Substitutions in a nanobody against an ISAs1 family transposase

The target, an ISAs1 family transposase from Enterobacterales: MELKKLMEHISIIPDYRQAWKVEHKLSDILLLTICAVISGAESWEDIEDFGETHLDFLKQYGDFENGIPVPDTIARVVSCISPAQFHECFINW

The starting nanobody, numbered sequentially along its chain: QWQLVESGGGLVQAGGSLRLSCTASGFTVEINPSAWYRQTAGNEREWVAFIISNGVADYAKSVKGRFTISRDNAKNTVYLQMNSLKPEDTAVYYCATLDFDSPTPFALHWGQGTPVTVSS

Here is the predicted structure of the unmutated complex.
């Protein structure tokens, strides 16, 4: 499955935040998080550092024209996702 | 339960090629993201490459253009094709997989490692 299809499956996860109020979509934050973690990130700061280092790669698959979200934003968004919804999305890829 | 078994390491001359294999059991490589890491003596493990769903991949700068990560879903195996090898590539290579079934989304499963030596 292409990364575009991965992004489509991630987009099924409801974004609890109103889209017009946020700089980064839930799907883009999850893409960043998955790629960072498999690359060795162990903290929210590590995820932000991965994003800065791999920005050109991330821009191919998500909207990062405004850069990388700060670690606090990553932590809040990821922590508010239901673990069941998160796992169900990835299991069905 | 979950196992990752690396193979294909060995001794090779600089400029040569090797293909590493990582065979998974207990889960599928099609769904779970996979990566290769390497470790030299006295240093921390270093990320080399990852592959996620449908073959999208990225590489560390030091190996980009020389190494290729791929997978065979029918064999439940992830590969690392290493070309134009340099003595600096000498390391123990580890396969890792992100466990989506874990309640902890940062949980990685590791193989035992396969040693690669590149002689000058």
């Amino acid at each position: 499955m292409e990364l575009k299809k991965l992004m489509e499956h991630i987009s099924i996860i409801p974004d609890y935040r109103q889209a017009w109020k946020v700089e980064h979509k839930l799907s883009d934050i999850l893409l960043l998080t998955i790629c960072a973690v498999i690359s060795g990130a162990e903290s929210w700061e590590d995820i932000e550092d991965f994003g800065e280092t791999h920005l050109d790669f991330l821009k191919q698959y998500g909207d990062f024209e405004n850069g990388i979200p700060v670690p606090d934003t990553i932590a809040r968004v990821v922590s508010c996702i239901s673990p069941a919804q998160f796992h169900e999305c990835f299991i069905n890829w | 339960q979950w196992q990752l078994v690396e193979s294909g390491g060995g001794l090779v001359q600089a400029g040569g090629s090797l293909r590493l294999s990582c065979t998974a059991s207990g889960f599928t490589v099609e769904i779970n993201p996979s990566a290769w890491y390497r470790q030299t003596a006295g240093n921390e493990r270093e990320w080399v490459a990852f592959i996620i769903s449908n073959g999208v991949a990225d590489y560390a700068k030091s190996v980009k253009g020389r190494f290729t990560i791929s997978r065979d879903n029918a064999k439940n195996t992830v590969y690392l094709q290493m070309n134009s090898l340099k003595p600096e590539d000498t390391a123990v290579y580890y396969c890792a997989t992100l466990d989506f079934d874990s309640p902890t989304p940062f949980a990685l499963h590791w193989g035992q490692g396969t040693p690669v030596t590149v002689s000058s």

All structures and binding outcomes described here are computational predictions, and none has been measured.

1. What happens with aspartate in place of binder Ile31 and tyrosine in place of binder Phe50? Ile31, in CDR1, rests against target Ile91, while the CDR2 phenylalanine meets target Cys35, Ile38, Phe50 and Phe57. Result: The pair is predicted to be neutral, so the starting design remains the current lead. Asp31 has no lasting contact, and the tyrosine trades target Phe50 for Ser39. Its ring probably does much the same job, though opposing effects could be cancelling.

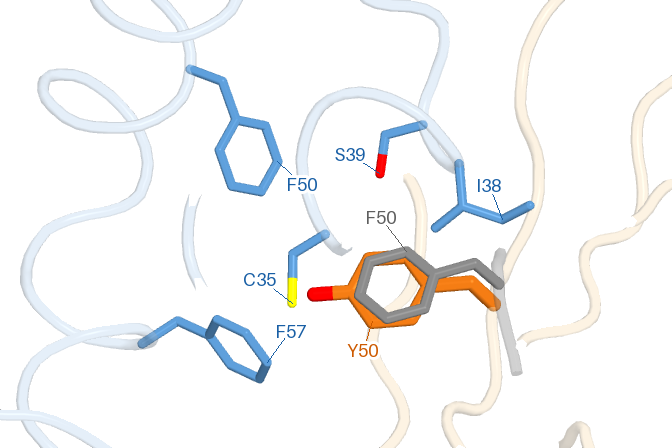
Tyrosine (orange) in place of binder Phe50 (gray), with target Cys35, Ile38, Ser39, Phe50 and Phe57 in blue. Each close-up shows one of several predicted models, with close polar atoms joined by dashes; only those that persist from model to model count as bonds in the text.

2. What about asparagine alone in place of binder Ile31, the neighbour of target Ile91? Result: A large predicted gain makes this variant the current lead. Asn31 keeps the Ile91 contact, and its backbone hydrogen-bonds to target His87. Binder Asn32 also bonds to His87, while binder Pro33 and Ile52 reach target Phe90. The benefit seems to come from a better seating of the surrounding loops.

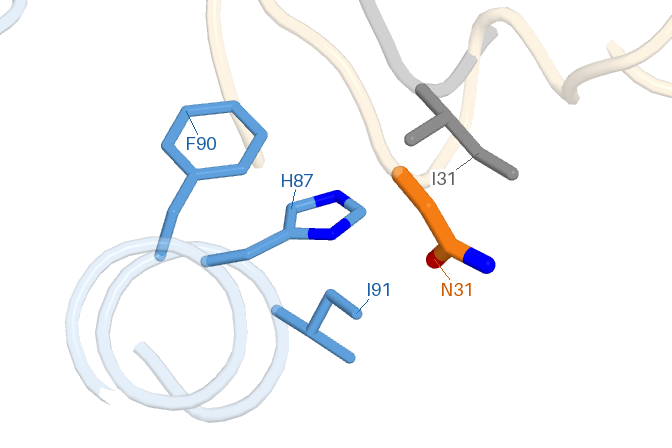
Asparagine in place of binder Ile31, with target His87, Phe90 and Ile91.

3. How does isoleucine fare in place of binder Phe50, whose ring lies against target Cys35, Ile38 and Phe57? Result: It is predicted to be strongly deleterious and is not kept. The nanobody can no longer be placed reliably on the target. Isoleucine is also hydrophobic, so the site probably depends on the size and flat face that phenylalanine and tyrosine share.

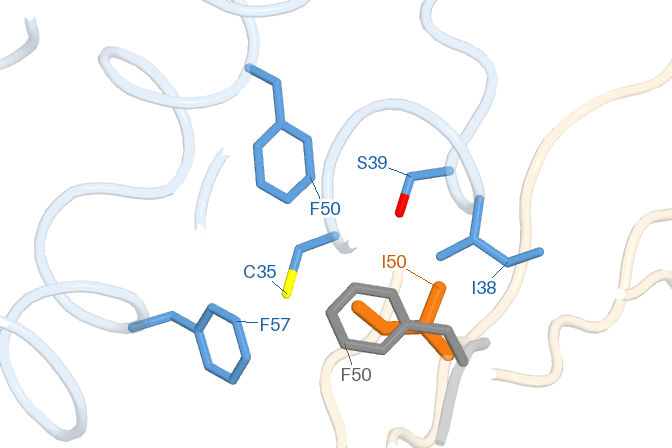
Isoleucine in place of binder Phe50, near target Cys35, Ile38 and Phe57.

4. Binder Pro33, in CDR1, sits among target Ile34, Ile38 and Phe90. What does tryptophan do in its place? Result: The variant is expected to be a much weaker binder, and proline stays. No dependable binding arrangement emerges. The bulky indole may not fit, and the loop may also miss proline's rigidity.

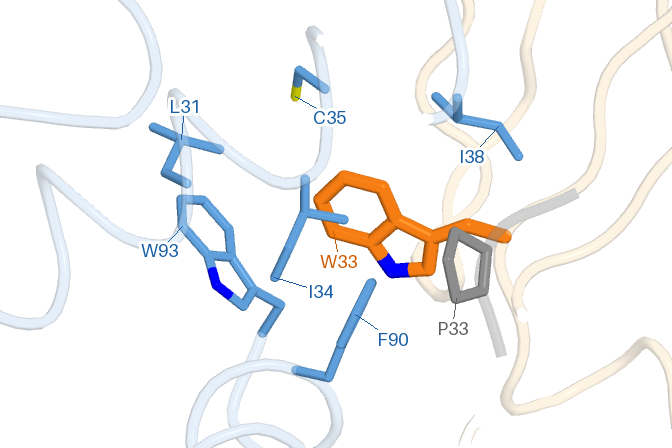
Tryptophan in place of binder Pro33, near target Ile34, Ile38, Phe90 and Trp93.

5. What follows from leucine in place of binder Ile52, a CDR2 residue touching target Phe90? Result: The substitution is predicted to be neutral and is not carried forward. Leucine keeps Phe90 and adds target Cys35. The two isomers apparently fill the space about equally well, so an extra contact need not mean an advantage.

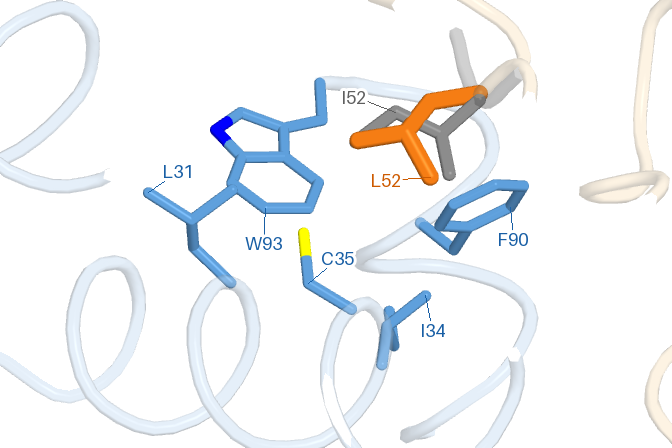
Leucine in place of binder Ile52, near target Cys35, Phe90 and Trp93.

6. What if isoleucine stands in place of binder Asp58, and asparagine in place of binder Phe106? Asp58, in CDR2, touches target Phe57, and Phe106, in CDR3, nestles among target Val37, Glu42, Ser43, Trp44 and Ile47. Result: The predicted effect is strongly negative, and neither is kept. The modelled complex is too uncertain to assign contacts. Losing the well-surrounded ring is a plausible cause, but this variant cannot separate the two substitutions.

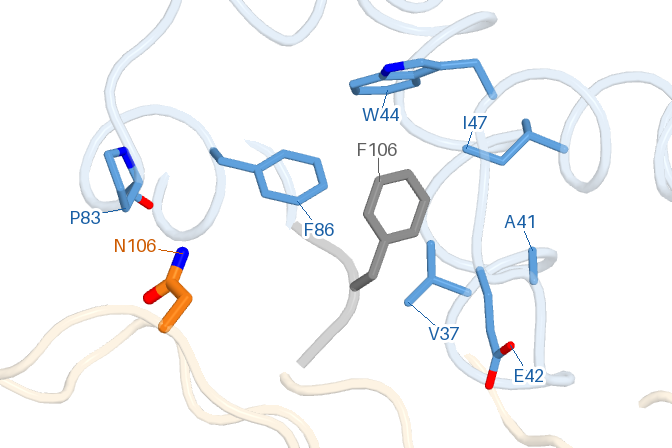
Asparagine in place of binder Phe106, with the variant laid onto the earlier design's pose near target Val37, Glu42, Trp44 and Ile47.

7. How does leucine in place of binder Ile52 combine with glycine in place of binder Val56? These CDR2 residues contact target Phe90 and target Phe57 and Tyr61, respectively. Result: Predicted binding is about the same, and the current lead stands. The nanobody shifts, bringing Leu52 against target Cys35 and Phe57, while Gly56 only grazes valine's former partners. Binder Asn31 and Asn32 release target His87, and Asn31 leaves target Ile91 to hydrogen-bond with target Glu2 and Leu3. The new contacts may offset the lost ones.

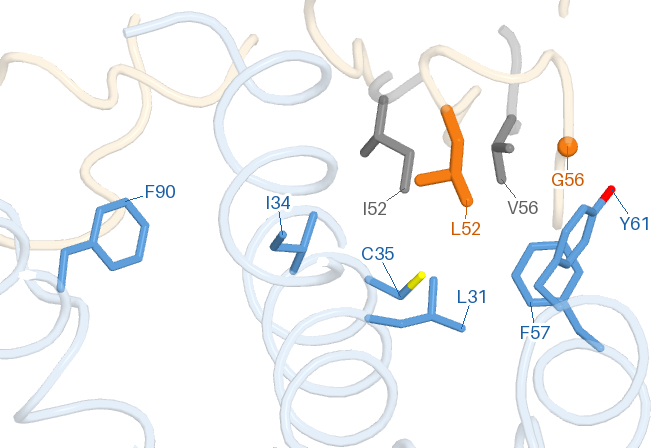
Leucine and glycine in place of binder Ile52 and Val56, near target Cys35, Phe57, Tyr61 and Phe90.

8. Binder Ser34, in CDR1, only brushes target Ile38. What comes of methionine in its place? Result: It is predicted to strengthen binding and joins Asn31 in the current lead. Methionine also hardly reaches Ile38, but binder Leu108 now contacts that residue, while binder Ser53 loses its packing against target Phe90. The effect may be indirect, as methionine's own contacts do not explain it.

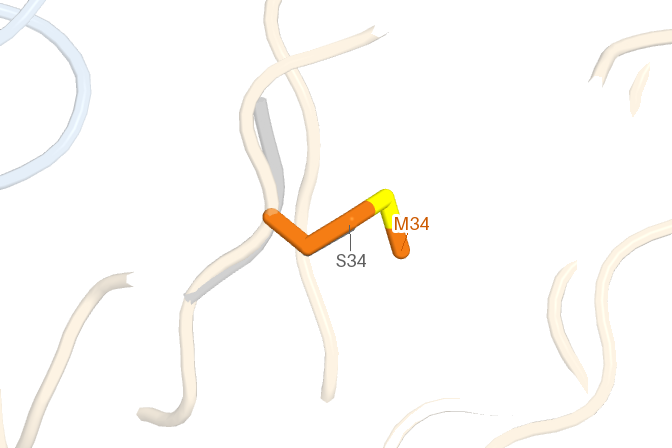
Methionine in place of binder Ser34, with no target residue close enough to be drawn.

9. What is the effect of leucine in place of binder Asn31, which touches target Ile91 and bonds through its backbone to target His87? Result: There is a predicted loss, so the current lead is unchanged. Leucine still meets Ile91, and binder Ser53 regains target Phe90, but the backbone hydrogen bond disappears. The original isoleucine also lacks that bond, suggesting that asparagine favors the loop shape that allows it.

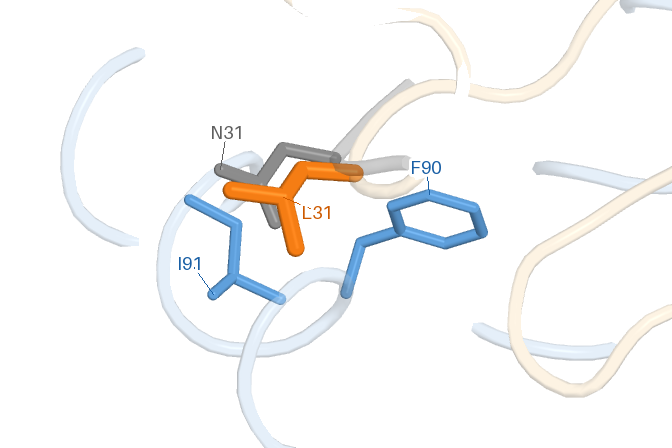
Leucine in place of binder Asn31, with target Phe90 and Ile91.

10. What about leucine in place of binder Asn32, together with isoleucine in place of binder Ser53? Asn32, in CDR1, hydrogen-bonds to target His87, and Ser53, in CDR2, skims target Phe90 and Trp93. Result: The pair is predicted to weaken binding and is dropped. Leu32 finds no steady partner, and Ile53 only grazes Trp93. Binder Asn31 loses target His87 and Ile91, and binder Ile52 moves from Phe90 to target Cys35. Leucine's side chain cannot hydrogen-bond, which may loosen CDR1, although Ile53 could contribute.

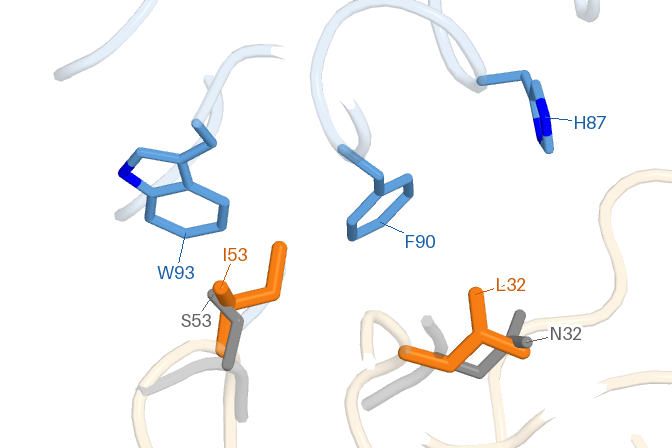
Isoleucine in place of binder Ser53 and leucine in place of binder Asn32, with target His87, Phe90 and Trp93.

11. Binder Val56 lies against the rings of target Phe57 and Tyr61. How does tyrosine do in its place? Result: The predicted loss is large, and valine is retained. Tyrosine contacts Phe57 but no longer Tyr61. Its long ring probably cannot settle against both as compact valine does.

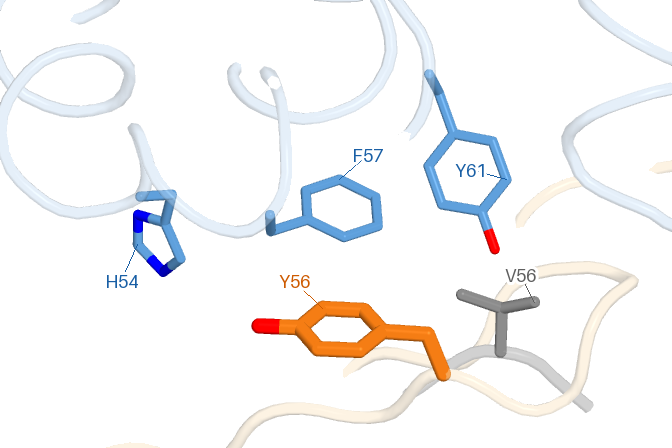
Tyrosine in place of binder Val56, with target His54, Phe57 and Tyr61.

12. What happens with leucine in place of binder Asn31 and tryptophan in place of binder Leu98? Asn31 engages target His87 and Ile91, while Leu98, in CDR3, touches target Ile34 and Val37. Result: The pair is predicted to be beneficial, and both enter the current lead beside Met34. Trp98 keeps Ile34 and Val37 and extends to target Thr33 and Phe86, whereas Leu31 makes only glancing contacts. Binder Ser53, Phe100 and Asp101 gain target Phe90, Ile81 and Pro83, respectively. Binder Asn32 and Phe100 lose His87, and binder Pro105 loses target Trp44. Since Leu31 alone is a predicted loss, the gain likely comes from tryptophan, whose broad ring spans a largely hydrophobic patch between helices.

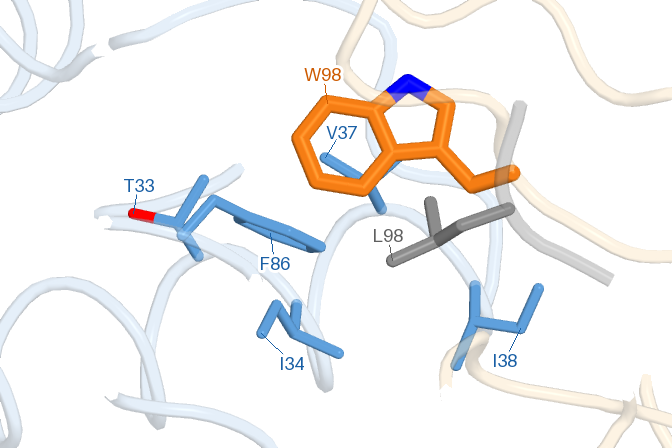
Tryptophan in place of binder Leu98, with target Thr33, Ile34, Val37, Ile38 and Phe86.

13. What does glutamate do in place of binder Asp58, beside target Phe57? Result: The predicted effect is neutral, and aspartate stays. Glutamate keeps the Phe57 contact, while binder Phe106 loses target Ile47. The position appears to have room for a slightly longer side chain of the same charge.

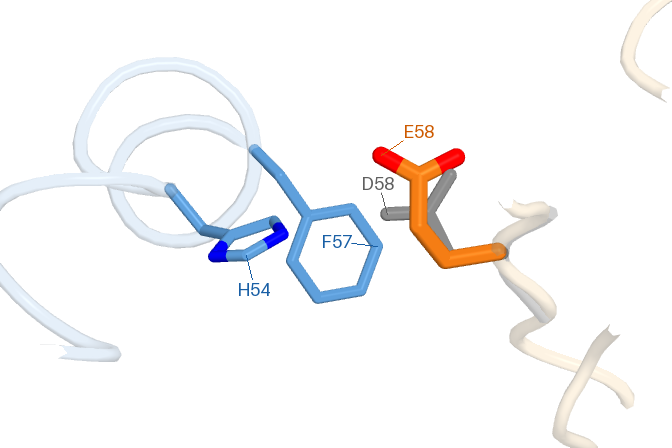
Glutamate in place of binder Asp58, with target His54 and Phe57.

14. How does the nanobody respond to glutamine in place of its Phe50 and leucine in place of its Ser53? The ring contacts target Cys35, Ile38 and Phe57, and the serine now touches target Phe90 and hydrogen-bonds to its backbone. Result: This variant is expected to be a far weaker binder and is set aside. The nanobody moves, with Gln50 hydrogen-bonding to target Ser82 and Leu53 meeting target Cys80. Binder Ile52 and Leu108 lose target Phe90 and Val37, respectively. Removing the ring is a likely cause, given the earlier isoleucine variant, but serine's lost bond may matter too.

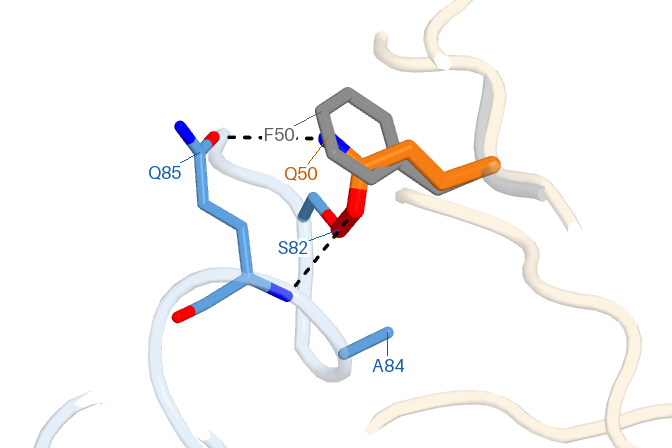
Glutamine in place of binder Phe50, with the old binder laid onto the new pose near target Ser82, Ala84 and Gln85.

15. Binder Asn32 now makes only light contact with target His87 and Phe90. What follows from leucine alone in its place? Result: It is predicted to weaken binding greatly, so asparagine remains. Leu32 has no persistent contact, and binder Ser53, Phe100 and Asp101 lose their packing against target Phe90, Ile81 and Pro83, although framework Tyr37 gains a hydrogen bond to the backbone of target Ser39. Asparagine's own contacts hardly explain so large an effect; it may help hold the neighbouring loops in position.

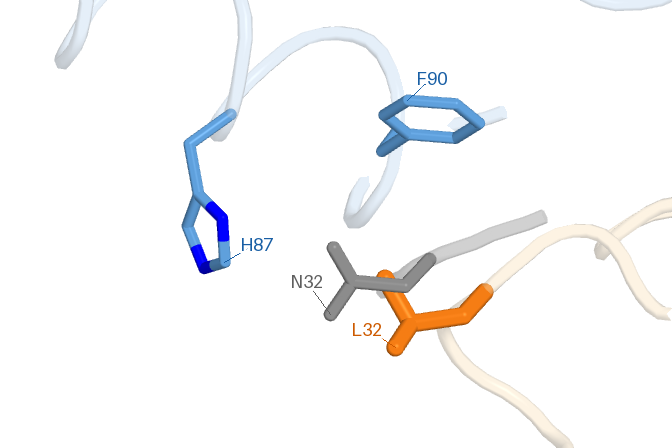
Leucine in place of binder Asn32, with target His87 and Phe90.

16. What of alanine in place of binder Ile52, with methionine in place of binder Asp58? Ile52 now leans on target Phe90 and Trp93, and Asp58 on target Phe57. Result: The combination is predicted to be highly deleterious and is not adopted. No trustworthy placement on the target is found. Alanine may be too short to reach the rings, or the acid at position 58 may matter, since both variants lacking it fare badly. Neither explanation is tested alone.

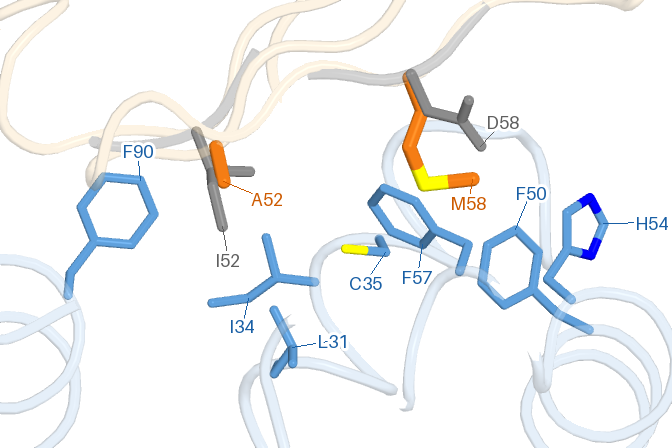
Alanine and methionine in place of binder Ile52 and Asp58, with the variant laid onto the earlier design's pose near target Cys35, His54, Phe57 and Phe90.

17. How does valine fare in place of binder Phe106, which is surrounded by target Val37, Glu42, Ser43, Trp44 and Ile47? Result: The predicted effect is strongly negative, and phenylalanine is kept. Valine reaches only Glu42. With no accompanying substitution, this suggests that a small hydrophobic side chain cannot fill the space the ring occupies.

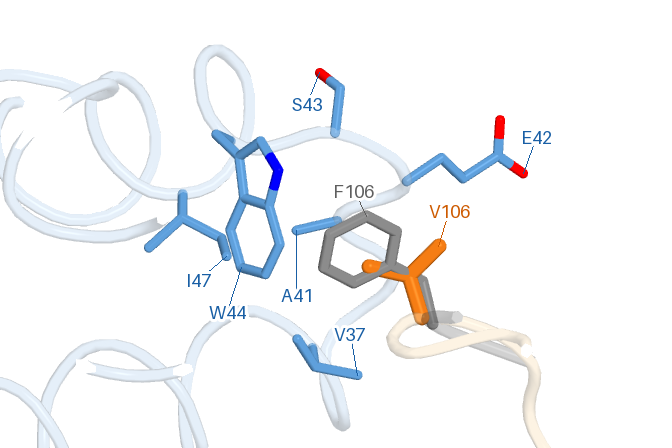
Valine in place of binder Phe106, near target Val37, Glu42, Ser43, Trp44 and Ile47.

The best design overall is variant 12, with leucine in place of Ile31, methionine in place of Ser34 and tryptophan in place of Leu98. Its interface is modelled with confidence, and it is expected to be a much stronger binder than the starting nanobody.

Its sequence: QWQLVESGGGLVQAGGSLRLSCTASGFTVELNPMAWYRQTAGNEREWVAFIISNGVADYAKSVKGRFTISRDNAKNTVYLQMNSLKPEDTAVYYCATWDFDSPTPFALHWGQGTPVTVSS

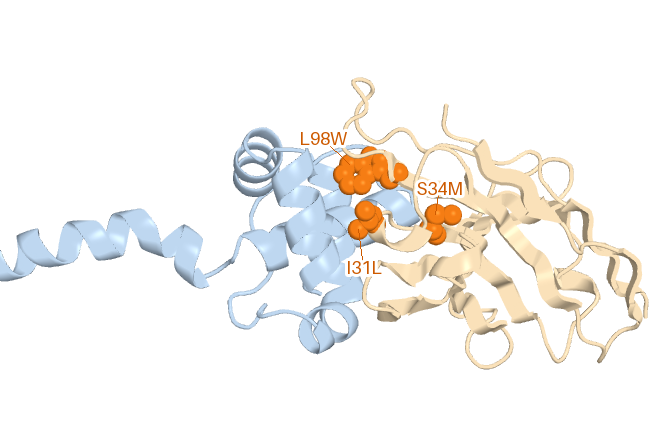
The whole final complex, with the target pale blue, the binder pale orange and the side chains that differ from the start as orange spheres.

What, then, does this target want from a binder? The predictions favor large aromatic side chains on its hydrophobic helical surface: binder Phe50 against target Cys35, Ile38 and Phe57, binder Trp98 against target Thr33, Ile34, Val37 and Phe86, and binder Phe106 beside target Val37, Trp44 and Ile47. Around these they favor compact nonpolar residues, with binder Pro33 and Ile52 near target Phe90 and binder Val56 against target Phe57 and Tyr61. Leucine also serves at position 52, and either acidic residue at 58.

Polar residues complete the modelled interface. Binder Tyr37 hydrogen-bonds to the target backbone at Ile38 and Gly40, and binder Ser53 and Asn54 do so at Phe90 and Trp93, though none of the three is varied alone. Binder Asn32 and Met34 are favored despite little direct contact in the final design. Asparagine is preferred at binder position 31 while Leu98 is present, but is untested alongside Trp98.

The predictions argue against removing the binder's rings at 50 or 106, putting bulky aromatics at 33 or 56, and using leucine at 32. Alanine at 52 and hydrophobic residues at 58 also call for caution, although that evidence comes only from paired substitutions.